The target was an mRNA interferase of the RelE/StbE family from Bacillota, possibly a single domain of that protein. The site considered here combined a helical face, running from Gln11 to Phe36, with neighboring strands that carried Val7 to Trp9, Glu72, Trp81 and Asp83.

Target sequence: MDKVYNVYWSQTALDELAGILAYPPEVKERIYLESFKRLSYTPTLTAKRIRFGKLEGYWARLGLYQVILVFEVDEDKSVIWIDGIKHKRENVYWKK

The binder was a nanobody of 119 residues, and both chains were numbered sequentially, without an antibody numbering scheme.

Starting sequence: EVQLVESGGGLVQPGGSLRLSCAASGRRLGIYKMGWFRQAPGQEREFVALILRVFGKTDYSDSAKGRFTISRDNAKNTVYLQMNSLKPEDTGVYFCAAALRVDSPYDYWGQGTQVTVSS

Co-folded model of the target and the binder:
């Protein structure tokens, strides 16, 4: 049976979601709600580990509407923290 | 944990106005929604209004519609309830509440602030 994670948004990530001015509130709400479904099971399956910079060790994953979810995994507590979100074109977290 | 602190309650004449504030403090957890509830003596706690913090969507009880307005200041992590055209039946203790997720009940509650509307 696959492990289930409890997913939380940090306040910083929520502020970043609100700051995506190109998206209306209903799109932001869908991104928010879908993140719980996407990350509750096998959260790193389609994710890339950030290997450099101040977010080294975090994960980045595509979300709805071309956003990138930046999150950390606490395997011991089965918890995911979404600590950042950017539009795909503005992603700087894993530049090589 | 999240701690909620209400303020702005008091005694007011019928037809008057009050503005309640609720500041959220403690851990910087992302709060999905905040709401106001009230409880008159001998009654169960009842819903008044809610706001989705990021999305700005609001909802009101039938008794609050048209008279009360919920609003937010995300920078201060604060929610307000502007109460106009107050009636004696609005008397009660007003509680602020917060939920971290859409599918959870309100997990955090303030201590409440008394609102009394009487002649």
């Amino acid at each position: 049976m696959d492990k289930v994670y409890n997913v939380y948004w940090s306040q910083t990530a929520l502020d970043e979601l609100a700051g995506i001015l190109a998206y209306p509130p209903e799109v932001k709400e869908r991104i928010y709600l879908e993140s719980f479904k996407r990350l509750s099971y096998t959260p790193t399956l389609t994710a890339k580990r950030i290997r450099f910079g101040k977010l080294e060790g975090y994960w980045a994953r595509l979300g709805l509407y071309q956003v990138i979810l930046v999150f950390e995994v606490d395997e011991d507590k089965s918890v995911i923290w979404i600590d950042g979100i950017k539009h795909k074109r503005e992603n700087v977290y894993w530049k090589k | 944990e999240v701690q909620l602190v209400e303020s702005g309650g008091g005694l007011v004449q019928p037809g008057g106005s009050l503005r309640l504030s609720c500041a959220a403090s403690g851990r910087r957890l992302g709060i999905y929604k905040m709401g106001w509830f009230r409880q008159a003596p001998g009654q169960e706690r009842e819903f008044v209004a809610l706001i989705l913090r990021v999305f700005g969507k609001t909802d009101y009880s039938d008794s609050a519609k048209g008279r009360f307005t919920i609003s937010r200041d995300n920078a201060k992590n604060t929610v307000y309830l502007q109460m106009n055209s107050l009636k004696p039946e609005d008397t009660g203790v007003y509680f602020c509440a917060a939920a971290l997720r859409v599918d959870s009940p309100y997990d955090y509650w303030g201590q409440g602030t008394q609102v009394t509307v009487s002649s």

All structures and effects on binding were computed, and none was checked by experiment. Each trial was compared with the working design, the best sequence up to that point.

## Trial 1: position 32

The first mutation put isoleucine in place of the binder's Tyr32 in CDR1, which had no definable contacts because the starting complex could not be modeled reliably. Computed binding went up, and the variant became the working design. Ile32 lay against the target's Leu14 and Tyr32, suggesting that a compact aliphatic side chain suited this hydrophobic patch.

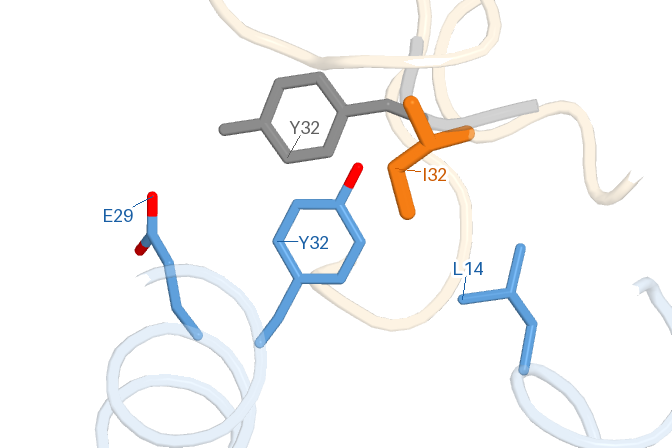
Isoleucine (new side chain, orange) in place of Tyr32 (old side chain, gray), with the target's Leu14, Glu29 and Tyr32 in blue. The close-ups each come from a single predicted structure, whose polar contacts are dashed; the description keeps to bonds found in a majority of the models.

## Trial 2: position 54

Alanine was tried in place of Val54, a CDR2 residue nestled among the target's Leu14, Leu17, Ala18 and Lys28. The mutation was predicted to be damaging, and valine stayed. Ala54 lost Leu17 and only grazed the other three, probably because a lone methyl group underfilled the hollow.

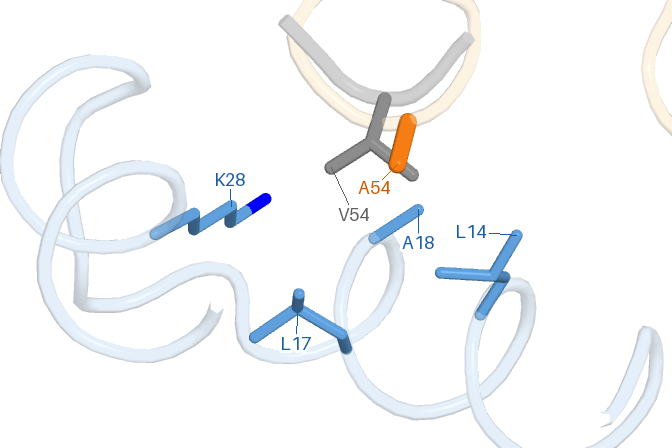
Alanine in place of Val54, beside the target's Leu14, Leu17, Ala18 and Lys28.

## Trial 3: position 32

Phenylalanine went in place of Ile32, which touched the target's Leu14 and Tyr32. Computed binding went down, so isoleucine was retained. As with the original tyrosine, no reliable complex emerged, which implied that the aromatic ring, even without a hydroxyl, fitted poorly.

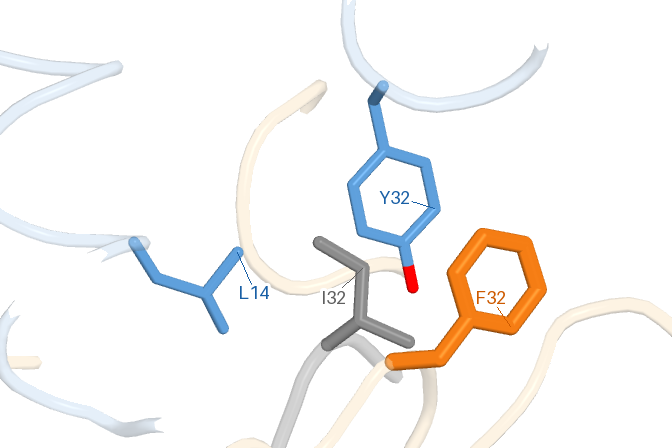
Phenylalanine in place of Ile32, near the target's Leu14 and Tyr32.

## Trial 4: positions 32 and 100

This trial combined arginine in place of Ile32 with proline in place of Leu100 in CDR3. The isoleucine had met the target's Leu14 and Tyr32, and the leucine its Tyr8. The pair was predicted to be severely damaging and was discarded. The binder's placement became uncertain. A charge on a hydrophobic patch or a constrained CDR3 backbone could each have been responsible.

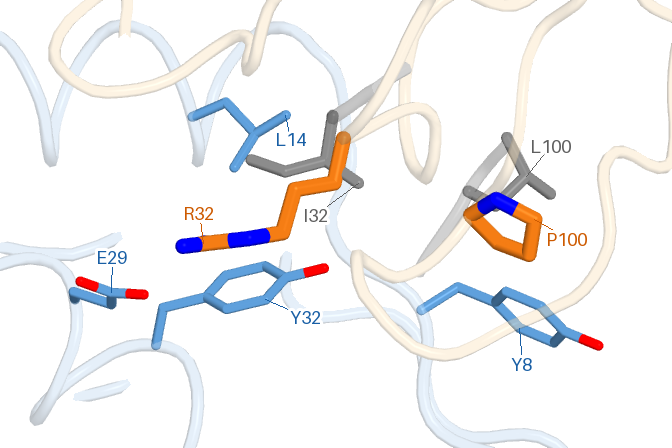
Arginine in place of Ile32 and proline in place of Leu100, overlaid on the earlier pose with the target's Tyr8, Leu14, Glu29 and Tyr32.

## Trial 5: positions 28 and 102

Leucine was introduced in place of Arg28 in CDR1, and threonine in place of Val102 in CDR3. Arg28 had formed salt bridges with the target's Glu72 and Asp83, rested on Trp81 and made a backbone hydrogen bond with Gln11, while Val102 touched the target's Tyr32. Computed binding went down sharply, and neither mutation was kept. No dependable pose remained. Leucine could not form salt bridges and threonine made a nonpolar contact more polar, but their effects were not separated.

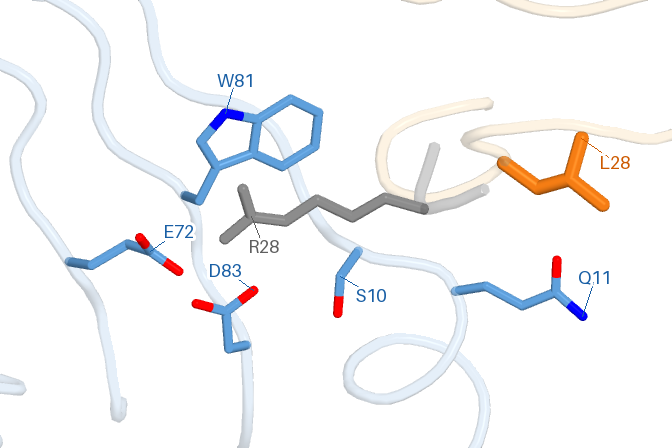
Leucine in place of Arg28, overlaid on the earlier pose with the target's Glu72, Trp81 and Asp83.

## Trial 6: positions 30 and 102

Proline in place of Gly30 was paired with lysine in place of Val102. The CDR1 glycine had been hydrogen-bonded, backbone to backbone, with the target's Trp9, and the valine had touched the target's Tyr32. Predicted to be highly damaging, both mutations were dropped. The model gave no trustworthy arrangement. Proline lacks an amide hydrogen and might have disrupted the backbone pairing, although the added charge was an equally possible cause.

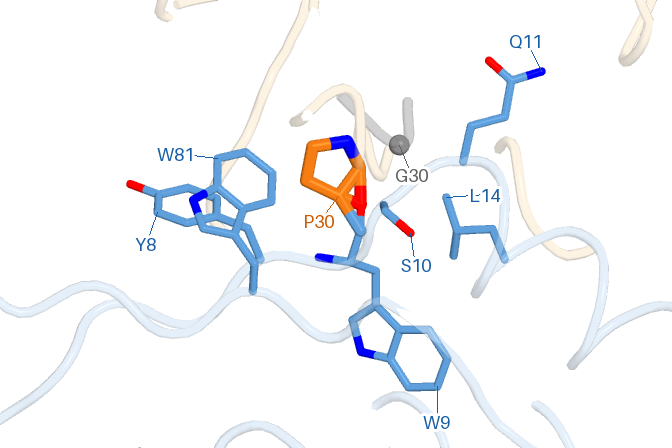
Proline in place of Gly30, near the target's Tyr8, Trp9, Gln11 and Leu14.

## Trial 7: positions 31 and 53

Threonine was put in place of Ile31 in CDR1, and tryptophan in place of Arg53 in CDR2. Ile31 had only brushed the target's Leu14, whereas Arg53 lay against it and formed a salt bridge with Asp15. The combination was predicted to be advantageous and entered the working design.

Thr31 made a hydrogen bond through its backbone to the target's Gln11, and Trp53 covered Leu14, Asp15 and Ala18. The salt bridge disappeared, as did the backbone bond between the binder's Arg28 and the target's Gln11. Broader coverage of the helix may have outweighed these losses, but neither mutation could be credited alone.

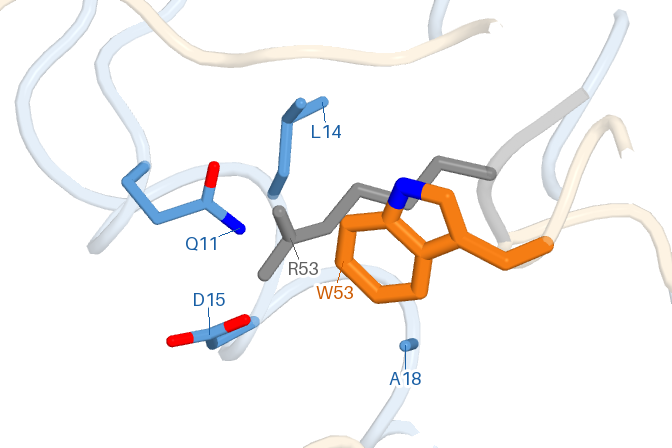
Tryptophan in place of Arg53, with the target's Gln11, Leu14, Asp15 and Ala18.

## Trial 8: positions 30 and 55

The mutations were asparagine in place of Gly30, the backbone partner of the target's Trp9, and tyrosine in place of Phe55, a CDR2 residue lying across the target's Lys28, Glu29 and Tyr32. Together they were predicted to be tolerated, without a clear gain, so the working design stood.

Asn30 hydrogen-bonded to the backbone of the target's Trp9 and touched Leu14, while Tyr55 shifted to Pro25 and Glu29. Elsewhere, the binder's Arg101 reached the target's Tyr8, its Val102 gained a backbone hydrogen bond to the target's Tyr32, and its Leu29 left the target's Trp81. Gains and losses apparently balanced.

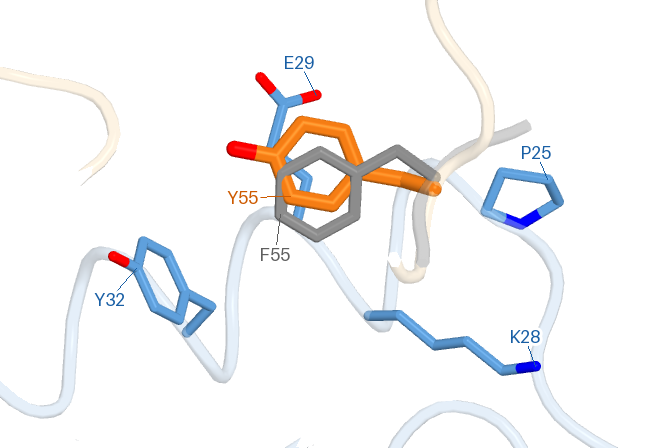
Tyrosine in place of Phe55, with the target's Pro25, Lys28, Glu29 and Tyr32.

## Trial 9: position 30

Tryptophan was tested in place of Gly30, whose backbone bonded to the target's Trp9. Computed binding went down steeply, and glycine remained. The complex could no longer be placed with confidence. A position so close to the target's backbone probably had room for asparagine but not for an indole ring.

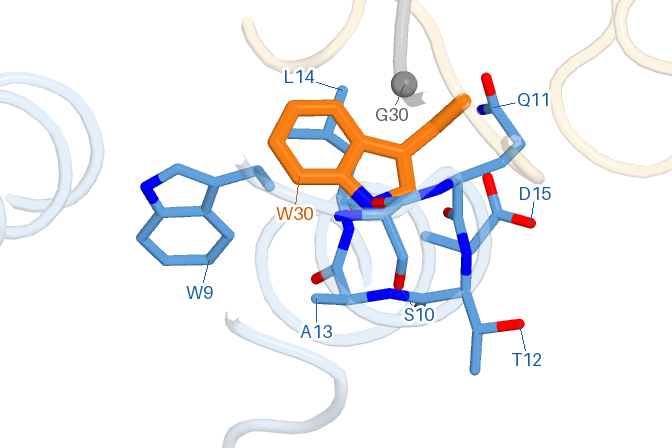
Tryptophan in place of Gly30, overlaid on the earlier pose with the target's Trp9 to Asp15.

## Trial 10: position 32

Methionine was placed at the target's Leu14 and Tyr32, in place of the binder's Ile32. This was predicted to be damaging and was not adopted. Met32 touched the same two residues, so the contacts did not explain the decline. A flexible, unbranched chain may have fitted less snugly.

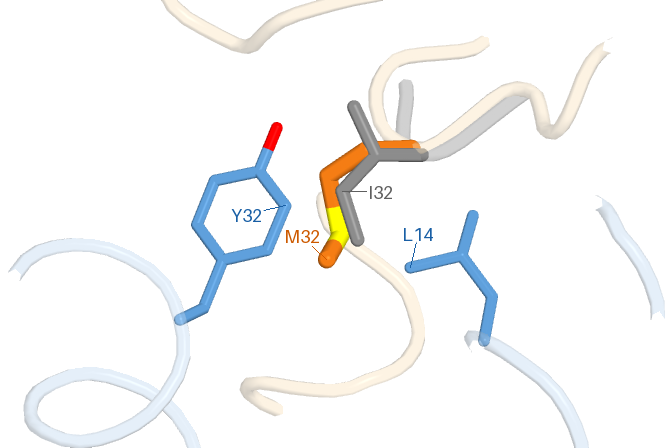
Methionine in place of Ile32, against the target's Leu14 and Tyr32.

## Trial 11: positions 28 and 53

Threonine in place of Arg28 accompanied serine in place of Trp53. The arginine had engaged the target's Glu72, Asp83 and Trp81, and the tryptophan its Leu14, Asp15 and Ala18. Computed binding went down substantially, and both original residues stayed. Thr28 merely skimmed the target's Ser10, Gln11 and Trp81, and Ser53 held no consistent contact. Both seemed too short for their partners, though their shares of the loss were unknown.

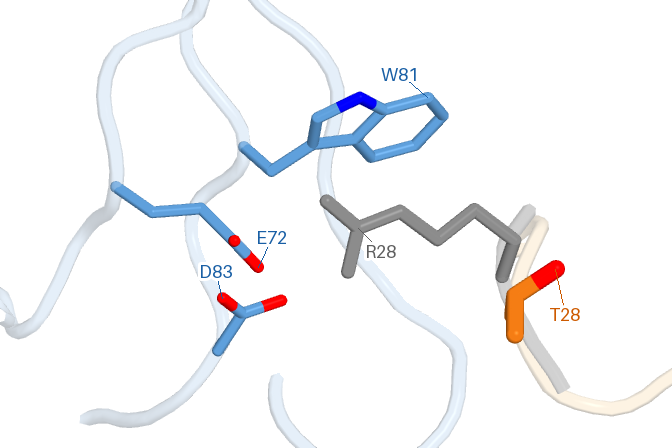
Threonine in place of Arg28, with the target's Glu72, Trp81 and Asp83.

## Trial 12: position 30

Histidine went in place of Gly30, at the backbone hydrogen bond with the target's Trp9. The mutation was predicted to be strongly damaging and was set aside. As with tryptophan, the pose was unresolved, suggesting that even a smaller, polar ring crowded this position.

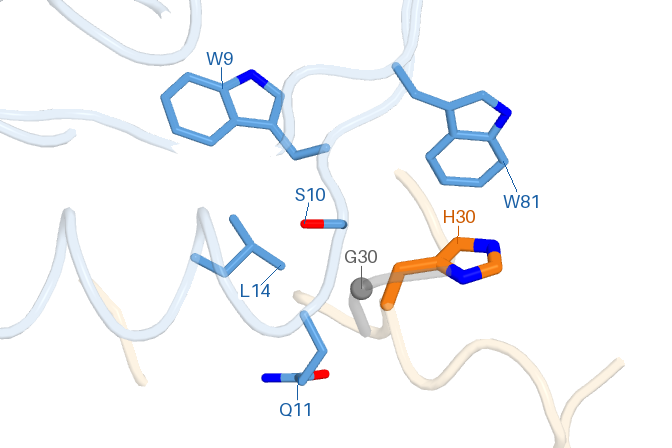
Histidine in place of Gly30, near the target's Trp9, Ser10, Gln11, Leu14 and Trp81.

## Trial 13: positions 55 and 101

Asparagine in place of Phe55 was combined with serine in place of Arg101 in CDR3. Phe55 had covered the target's Lys28, Glu29 and Tyr32, while Arg101 hydrogen-bonded to the backbone of the target's Val7 and leaned on Phe36. A large drop in computed binding followed, leaving the working design unchanged. No reliable pose was found. Both mutations removed contact surface, and either could have caused the loss.

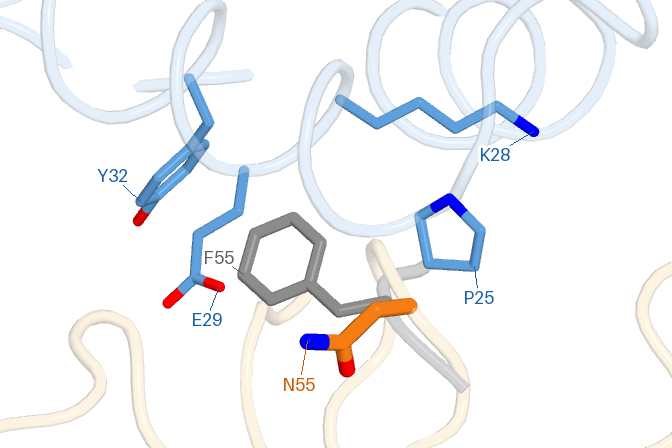
Asparagine in place of Phe55, overlaid on the earlier pose with the target's Pro25, Lys28, Glu29 and Tyr32.

## Trial 14: position 55

Valine was tried in place of Phe55, whose ring spanned the target's Lys28, Glu29 and Tyr32. Computed binding went down markedly, so phenylalanine was kept. Val55 touched only the target's Pro25 and Glu29. The binder's Trp53 also lost the target's Ala18, and its Lys57 lost a salt bridge with the target's Glu29. Since tyrosine had been tolerated with the same two partners as valine, an aromatic ring may have helped to seat CDR2 as a whole.

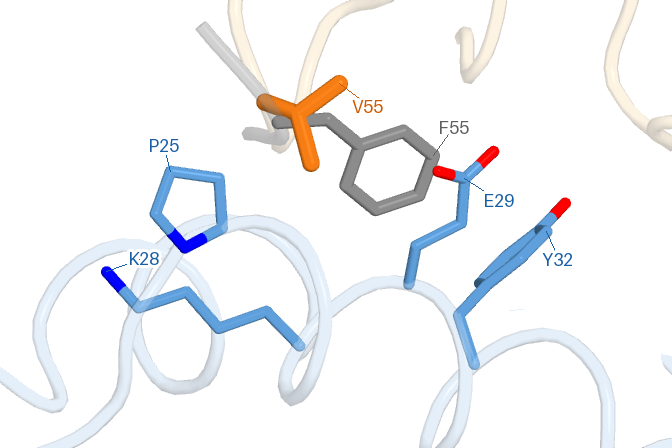
Valine in place of Phe55, with the target's Pro25, Lys28, Glu29 and Tyr32.

## Trial 15: position 54

Tryptophan was introduced in place of Val54, among the target's Leu14, Leu17, Ala18 and Lys28. The prediction was that this was very damaging, and valine remained. Trp54 kept all those partners and added the target's Tyr32, so lost contacts were not the explanation. Taken with the alanine result, this suggested a hollow of limited size that tryptophan overfilled.

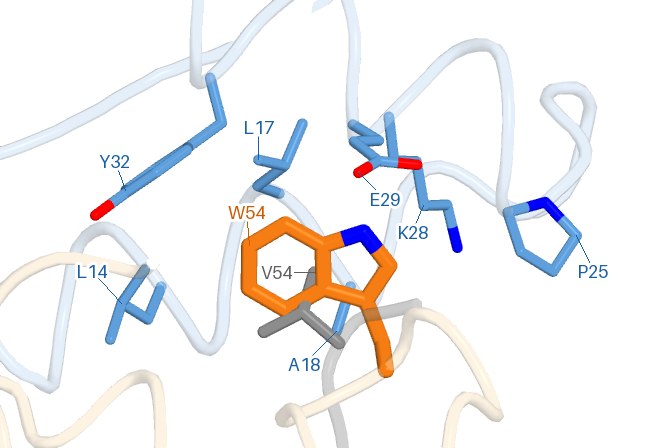
Tryptophan in place of Val54, with the target's Leu14, Leu17, Ala18, Lys28 and Tyr32.

## Trial 16: positions 32 and 101

Valine in place of Ile32 came with asparagine in place of Arg101. Ile32 had touched the target's Leu14 and Tyr32, and Arg101 its Val7 backbone and Phe36. Computed binding was essentially unchanged, and the pair was not carried forward. Val32 preserved both contacts, while Asn101 only lightly met the target's Val7, Tyr8, Tyr32 and Phe36. Valine's branched shape probably stood in for isoleucine, and the arginine's hydrogen bond appeared dispensable in this setting.

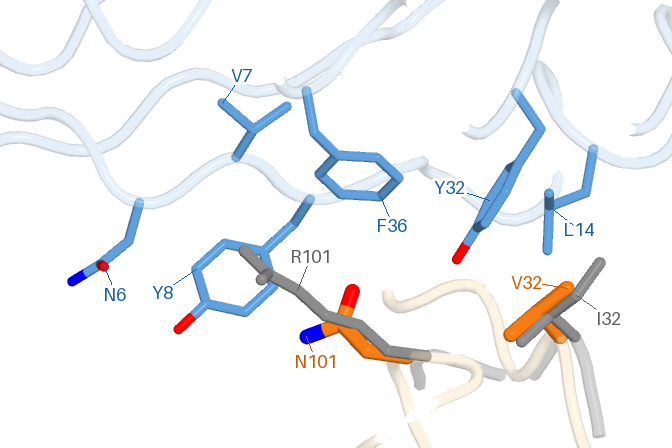
Asparagine in place of Arg101 and valine in place of Ile32, with the target's Val7, Tyr8, Leu14, Tyr32 and Phe36.

## Trial 17: positions 29 and 100

Methionine was put in place of Leu29 in CDR1, and isoleucine in place of Leu100. Leu29 had rested on the target's Trp81, while Leu100 by this stage had only a glancing contact with the target's Tyr32. Computed binding went up, and both mutations joined the working design. Met29 reached the target's Tyr8 as well as Trp81, Ile100 also settled against Tyr8, and the binder's Arg28 regained its backbone bond with the target's Gln11. Better enclosure of the Tyr8 ring was a plausible reason, with the credit undivided between the mutations.

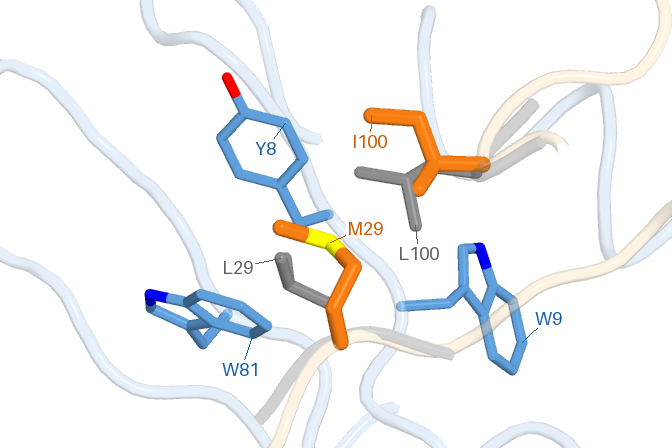
Methionine in place of Leu29 and isoleucine in place of Leu100, with the target's Tyr8, Trp9 and Trp81.

## Trial 18: position 28

Tyrosine was tested in place of Arg28, which formed salt bridges with the target's Glu72 and Asp83, lay on Trp81 and bonded to the Gln11 backbone. The mutation was predicted to be damaging, and arginine was retained. Tyr28 kept the Gln11 and Trp81 contacts, added Ser10 and hydrogen-bonded to both acids, but the binder's Met29 lost the target's Tyr8. Neutral hydrogen bonds were probably an incomplete substitute for charge pairing.

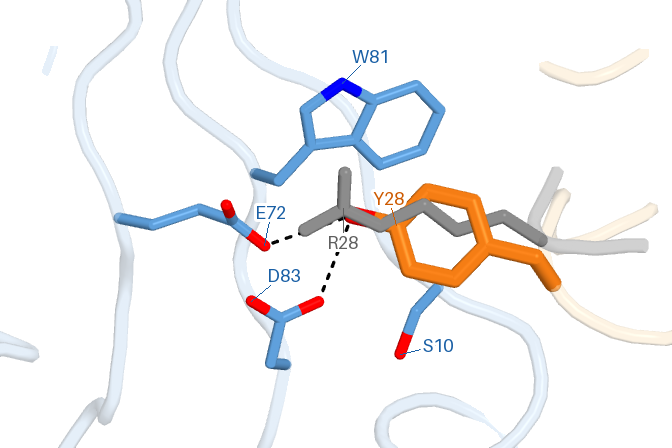
Tyrosine in place of Arg28, with the target's Ser10, Glu72, Trp81 and Asp83.

## What the predictions favored

The best design overall came from trial 17 and carried Met29, Thr31, Ile32, Trp53 and Ile100 as its mutations. Its computed binding was far above that of the starting sequence, and its interface was modeled with confidence.

Final sequence: EVQLVESGGGLVQPGGSLRLSCAASGRRMGTIKMGWFRQAPGQEREFVALILWVFGKTDYSDSAKGRFTISRDNAKNTVYLQMNSLKPEDTGVYFCAAAIRVDSPYDYWGQGTQVTVSS

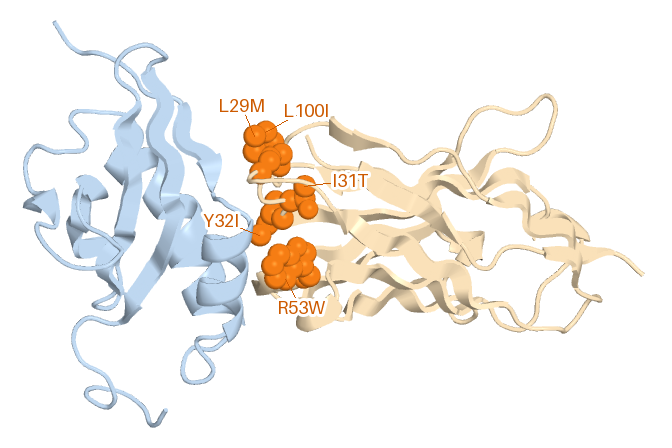
The final complex, with the target in pale blue, the binder in pale orange and side chains differing from the start as orange spheres.

At the target's strands, the predictions favored a positive charge at binder position 28, facing Glu72 and Asp83, and aliphatic residues at 29 and 100 around the target's Tyr8 and Trp81. Gly30 and Thr31 supplied backbone hydrogen bonds to the target's Trp9 and Gln11. Along the helices, the preference was for a branched aliphatic residue at 32, valine at 54 and an aromatic ring at 55, with Trp53 covering the target's Leu14 and Ala18. The binder's Lys57 paired with the target's Glu29 and its Val102 met the target's Tyr32, though neither was tested alone, while Arg101 seemed replaceable.

The predictions argued against bulky rings at 30, aromatic or unbranched side chains at 32, a much smaller or larger residue at 54, and loss of the charge at 28 or the ring at 55. Matching size and shape appeared to matter more than touching additional residues.